# Substitutions in a minibinder against a DsrE family protein

The target is a DsrE family protein. Its binding site combines helix, strand and loop segments, with exposed hydrophobic side chains among charged ones.

Target sequence: MKRAFHTLIIFITLITFGSIDATAQVRLDTETVNDLKNTKQFAIGVSDERHFKGALNMYDFLVESGVEINDYEVVVKGKVVAELVKGSELETFFQKYKLKVRVSICSVAMEKLNVSADQLIDGLVPVPTWSVRILQLQAKRYNTLTY

Starting binder, a 94-residue helical design: SNLTPGEQEEARRAARRFYSEQLVEIAARVRRGEDVDASFEELERRLKQASDLDGDEKRAIGRPMLNSWDLHPFLDQEQQARAVEAAARKIRAL

A model of the two together, with the target as the first chain:
Amino acid sequence: MKRAFHTLIIFITLITFGSIDATAQVRLDTETVNDLKNTKQFAIGVSDERHFKGALNMYDFLVESGVEINDYEVVVKGKVVAELVKGSELETFFQKYKLKVRVSICSVAMEKLNVSADQLIDGLVPVPTWSVRILQLQAKRYNTLTY
Amino acid sequence: SNLTPGEQEEARRAARRFYSEQLVEIAARVRRGEDVDASFEELERRLKQASDLDGDEKRAIGRPMLNSWDLHPFLDQEQQARAVEAAARKIRAL
């Protein structure tokens, strides 16, 4: 399966709104794309599986819409941290993004969930806290969204 | 990881040249009507395995390279070649 075809299918499925017609696809108008091109670095804070997958699919959506991305980071806290371990379904999901998206993991959440750095999917990066990392990215002028 | 800052910078420059040059060649092959999927798969594998590049540099190269490949089913031959060339130029300018 070519990546672009797989990406398009996932994108359509994940961004359609809650009607029973899952084939509807959101399109960005030119003004929106041009506004997003004013920033080239993005940071997305998430705390659950749905938003983790959505943040990764949004990467594909932005690229397909013509937005240039120079850096893209997903900062993760919450119970989903226990699912970001070797052997998980999220490891398989993440493989497509391994060379595209930096994923940072809240160390406080890891401790509460008894997850060690060695257990994390390869390439995920522990950070001291979710909040401090988000503030740091904002200080670096990342266009930032949190869920 | 055990590289000095100077060695890390030289590794980054060497990688940028290598991947940019490979993408220029791939674009030429696209214009000749050749199937380039195997070439992108090898470049992706090589980049994932590079021990002299940190994760940030791998992603800085990987994003333009792999995005140009992901879009090719929706592009005609000339559009695909131009997308690959644009990725090469972006990597060179890093």

All structures and binding outcomes here were predicted by computer, and none was measured.

## G62A

In the G62A variant, the binder's predicted hold on the target was weaker. Gly62, in binder helix 3, only grazed target Leu99, whereas alanine packed against it. The added contact did not help, perhaps because there is little room for a side chain here.

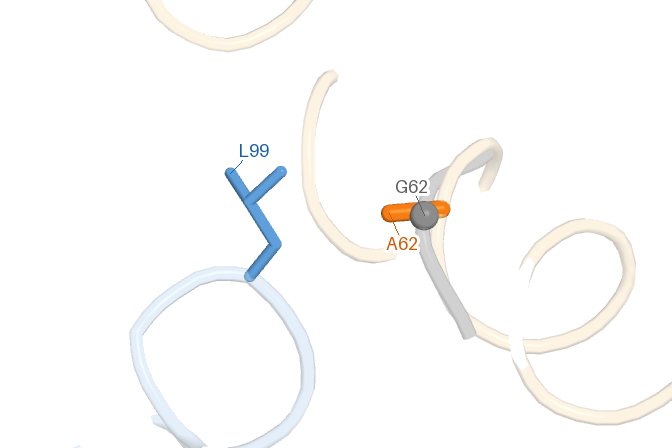
G62A beside target Leu99, with the old side chain gray, the new one orange and target residues blue. Dashes in these pictures mark polar contacts in a single prediction; the text counts only contacts that most of the models share.

## G62V and R63E

The computed verdict on G62V with R63E was a badly impaired binder, with no reliable pose. Binder Arg63 had packed on target Tyr59, hydrogen-bonded to the backbone of Asn70 and Lys100, and paired with Asp71. Glutamate cannot donate those bonds and would repel Asp71, though valine may also have crowded Leu99.

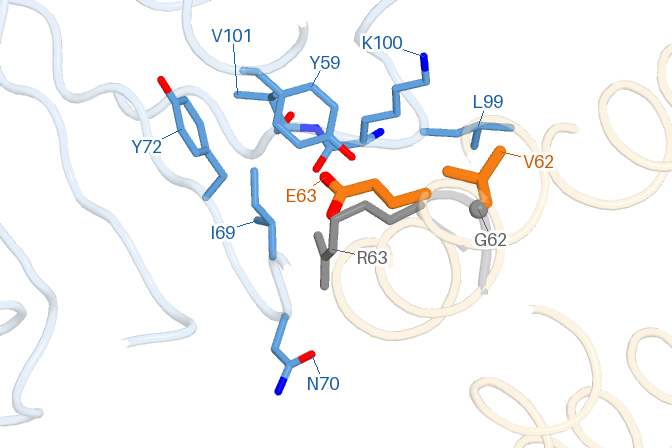
G62V and R63E overlaid on the earlier pose, near target Tyr59, Asn70, Leu99 and Lys100.

## R59K, R63V and D70A

Together, R59K, R63V and D70A sharply weakened predicted binding, leaving no dependable pose. In helix 3, binder Arg59 had lain along target Leu99 through Arg102, and binder Asp70 had paired with target Lys100. Shortening both while removing Arg63's polar tip probably cost too much.

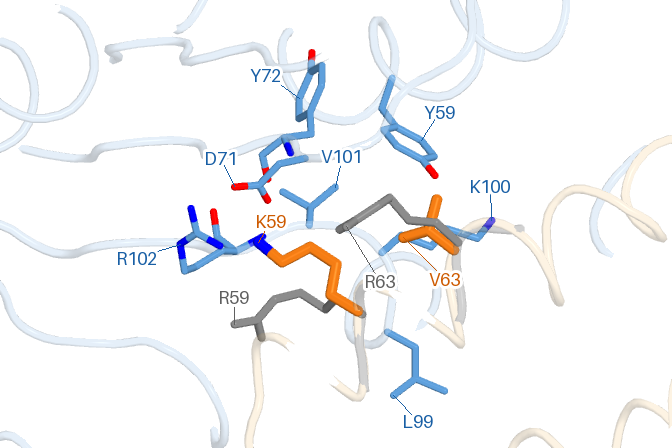
R59K and R63V overlaid on the earlier pose, near target Tyr59, Asp71 and Leu99 through Arg102.

## D56E, R63K and D70G

With D56E, R63K and D70G, the modelled hold was far weaker and the binder's placement uncertain. Glutamate kept the charge that paired binder Asp56 with target Arg102. However, lysine lacks arginine's spread of hydrogen-bond donors, and glycine can neither pair with target Lys100 nor stabilize a helix well.

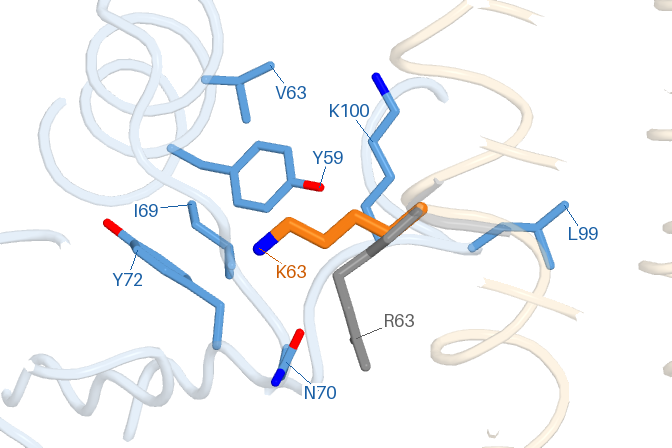
R63K overlaid on the earlier pose, near target Tyr59, Asn70 and Lys100.

## W69F, F74K and K90R

The prediction for W69F, F74K and K90R was an improved binder. In helix 4, binder Arg90 kept lysine's salt bridge to target Glu68 and hydrogen bond to Asn70, adding packing on Glu68 and a bond to the Ile69 backbone. Binder Phe69 packed on target Arg3 as tryptophan had, while Lys74 made no stable contact where phenylalanine had brushed target Ala4 and Phe5.

Arg90 is a plausible contributor, but it was never tested alone. All three substitutions were carried forward into the best design so far.

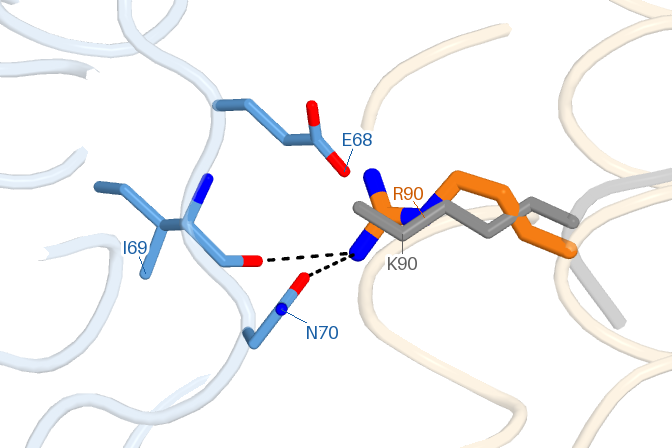
K90R beside target Glu68, Ile69 and Asn70.

## E44T, R63K and D70A

Combining E44T, R63K and D70A greatly weakened computed binding, and no convincing pose emerged. Binder Glu44 (helix 2) and Asp70 had both paired with target Arg3, and Asp70 also with Lys100. Neutral replacements cannot form those salt bridges, and losing Arg63 may have compounded the damage.

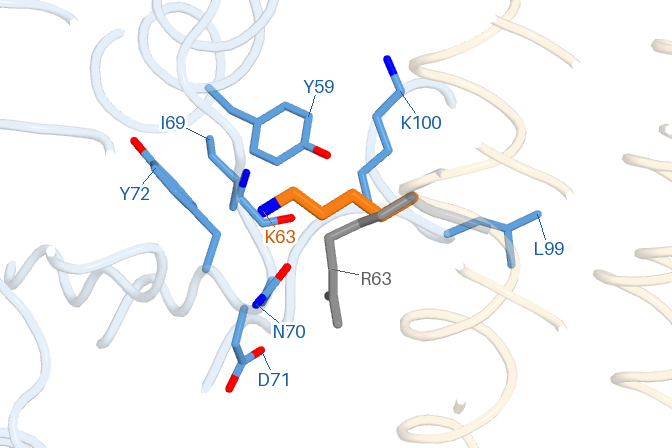
R63K overlaid on the earlier pose, near target Tyr59, Asn70, Asp71 and Lys100.

## L47A, K48H and K74Q

In the L47A, K48H and K74Q variant, the expected hold was much weaker, without a trustworthy pose. Binder Leu47 and Lys48, in helix 2, had both packed on target Leu99, while Lys74 had no lasting partner. Alanine may have left Leu99 poorly covered, though the effects cannot be separated.

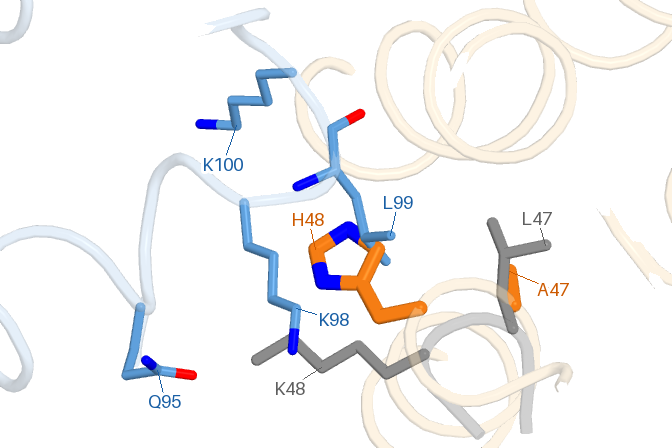
L47A and K48H overlaid on the earlier pose, near target Lys98, Leu99 and Lys100.

## E41R and R59Q

E41R with R59Q gave a severely impaired binder in the model, with no clear pose. Binder Glu41, in helix 2, had hydrogen-bonded to the backbone of target Met1, and arginine would bring positive charge near target Lys2 and Arg3. Glutamine may also have been too short to replace binder Arg59's packing.

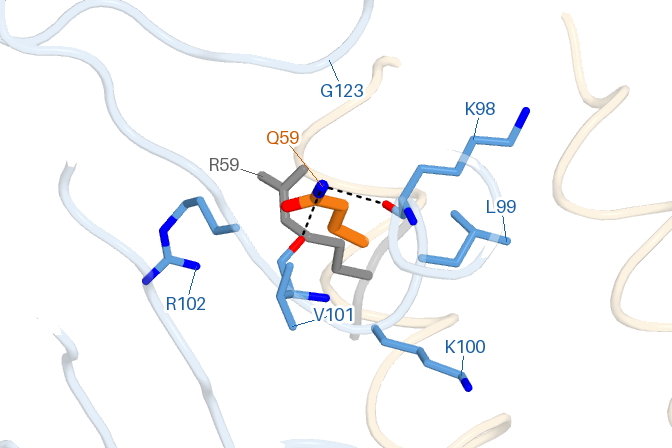
R59Q beside target Lys98 through Arg102 and Gly123.

## L66H

L66H alone weakened predicted binding drastically, and the pose became unreliable. Binder Leu66, in helix 3, had packed on target Leu99. A flat, polar histidine ring is probably a poor partner for that hydrophobic side chain.

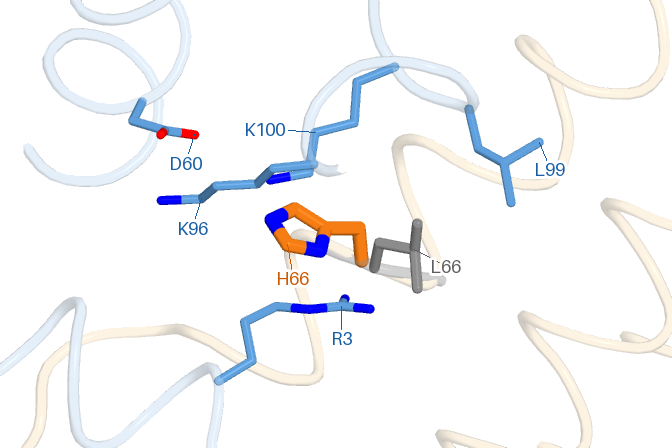
L66H overlaid on the earlier pose, near target Arg3, Leu99 and Lys100.

## L66R and L71R

With L66R and L71R, the computed hold was far weaker, with no credible pose. Binder Leu71 had made no consistent target contact, but Leu66 had covered target Leu99. Arginine there would put charge against a hydrophobic patch and near target Lys100, fitting the idea that this position needs a nonpolar residue.

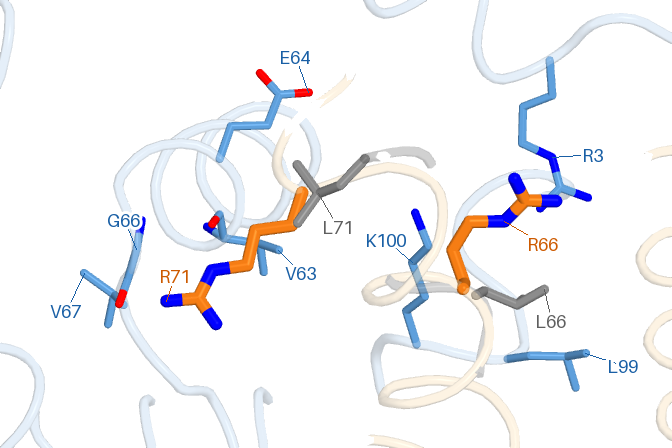
L66R and L71R overlaid on the earlier pose, near target Val63, Glu64, Leu99 and Lys100.

## D56W, F69W and D70Q

The modelled verdict on D56W, F69W and D70Q was a heavily impaired binder whose position was unresolved. F69W merely restored the starting residue. The likelier causes were the lost binder acids: Asp56 had paired with target Arg102, and Asp70 with target Arg3 and Lys100.

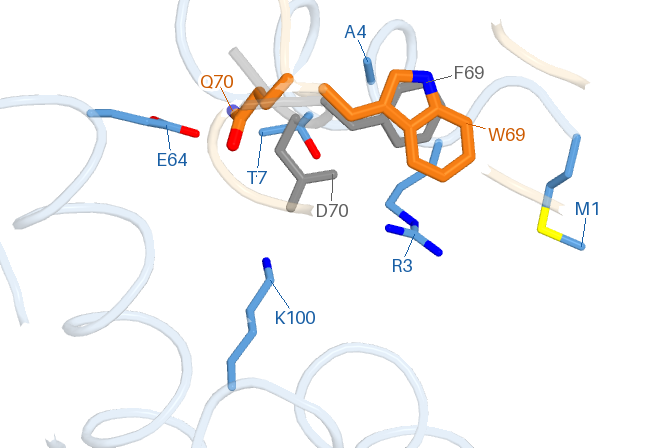
F69W and D70Q overlaid on the earlier pose, near target Met1, Arg3 and Lys100.

## E44Y, R59S and D70E

E44Y, R59S and D70E cut predicted binding steeply and left the pose in doubt. Tyrosine could not keep binder Glu44's salt bridge to target Arg3, and serine is too small to reproduce binder Arg59's packing. D70E preserved charge, but its own effect remained unknown.

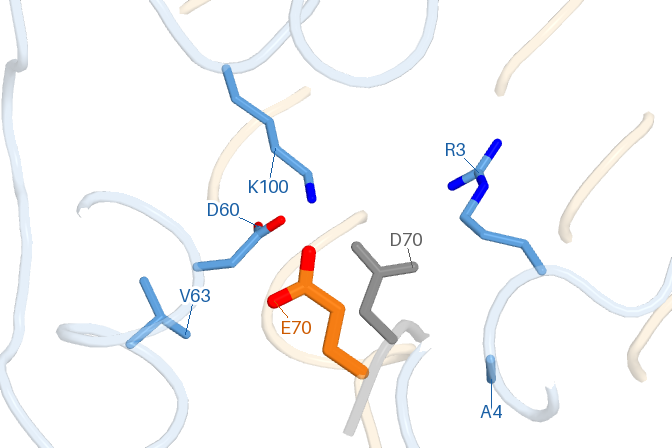
D70E overlaid on the earlier pose, near target Arg3 and Lys100.

## K48D

In the K48D variant, the predicted hold was stronger. Binder Lys48 had packed on target Leu99. Aspartate kept that contact and added packing and a salt bridge with target Lys98. Turning like charges into an opposite pair probably explains the gain, even though binder Arg63 and Arg90 lost backbone bonds to target Leu99 and Ile69, respectively. K48D was carried forward.

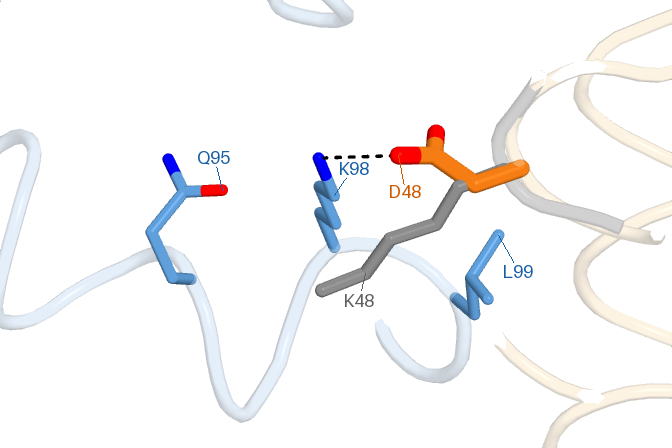
K48D beside target Gln95, Lys98 and Leu99.

## N67D and A93S

N67D with A93S produced an improved binder by computation. In helix 3, binder Asp67 retained asparagine's hydrogen bond to target Tyr59 and packing on Tyr59 and Val63, and gained a salt bridge to Lys100. Binder Leu71 also came to pack on target Val63. Neither alanine nor serine at position 93, in helix 4, engaged the target steadily, so N67D is the likelier cause, although it was not isolated. Both were kept.

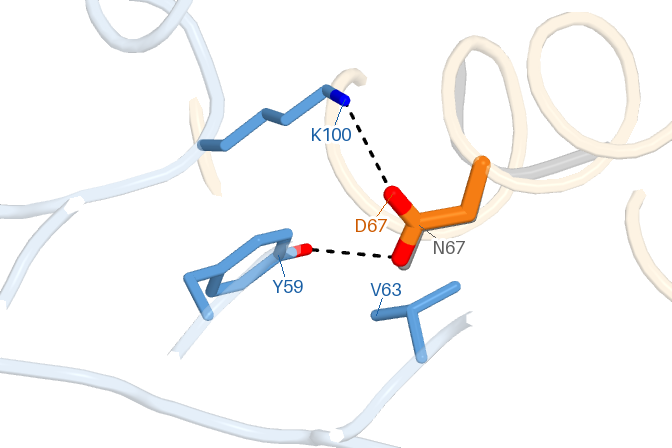
N67D beside target Tyr59, Val63 and Lys100, with the old binder overlaid on the new pose.

## R59I

R59I greatly weakened predicted binding. Like binder Arg59, isoleucine packed on target Leu99, Lys100 and Arg102, but it missed Val101. Binder Leu71 and Lys74 also lost contact with target Glu64, and binder Lys58 with target Leu99. Arginine's long reach may help seat helix 3, outweighing the repulsion expected from target Arg102.

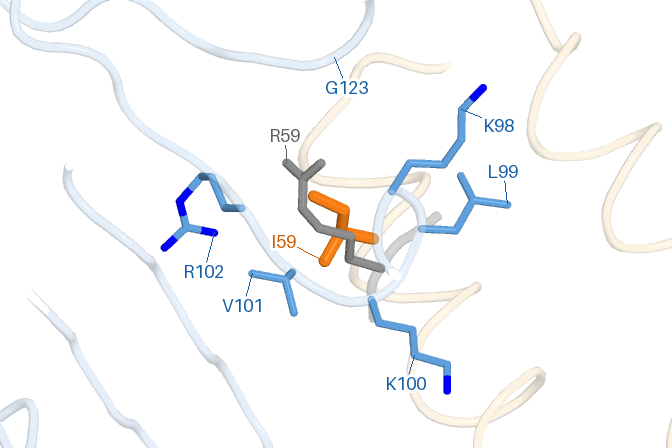
R59I beside target Lys98 through Arg102 and Gly123.

## What the predictions favor

The best design overall carried K48D, N67D, W69F, F74K, K90R and A93S. Its interface was confidently modelled, and its predicted binding was far better than the starting binder's.

Final sequence: SNLTPGEQEEARRAARRFYSEQLVEIAARVRRGEDVDASFEELERRLDQASDLDGDEKRAIGRPMLDSFDLHPKLDQEQQARAVEAAARRIRSL

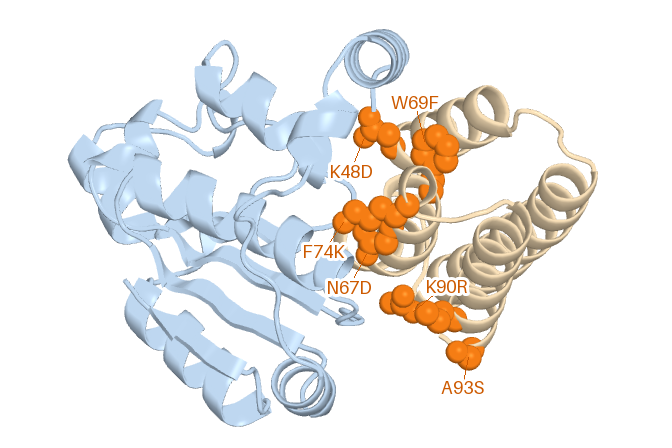
The final complex, with the target pale blue, the binder pale orange and side chains that differ from the start as orange spheres.

The predictions favor hydrophobic cover for target Leu99 from binder Leu47 and Leu66, with glycine at position 62. Around this, they favor binder acids facing target bases: Asp48 to Lys98, Asp56 to Arg102, and Asp67 and Asp70 to Lys100.

Arginine suited binder position 59 for packing along target Leu99 through Arg102, position 63 for backbone bonds and target Asp71, and position 90 for target Glu68 through Asn70. The evidence for Arg63, Arg90, Leu47 and every acid except Asp48 came only from combined substitutions.

The changes to avoid are polar residues at binder position 66, added bulk at 62, replacing Arg59 or Arg63, and removing the acids that meet the target's positive charges.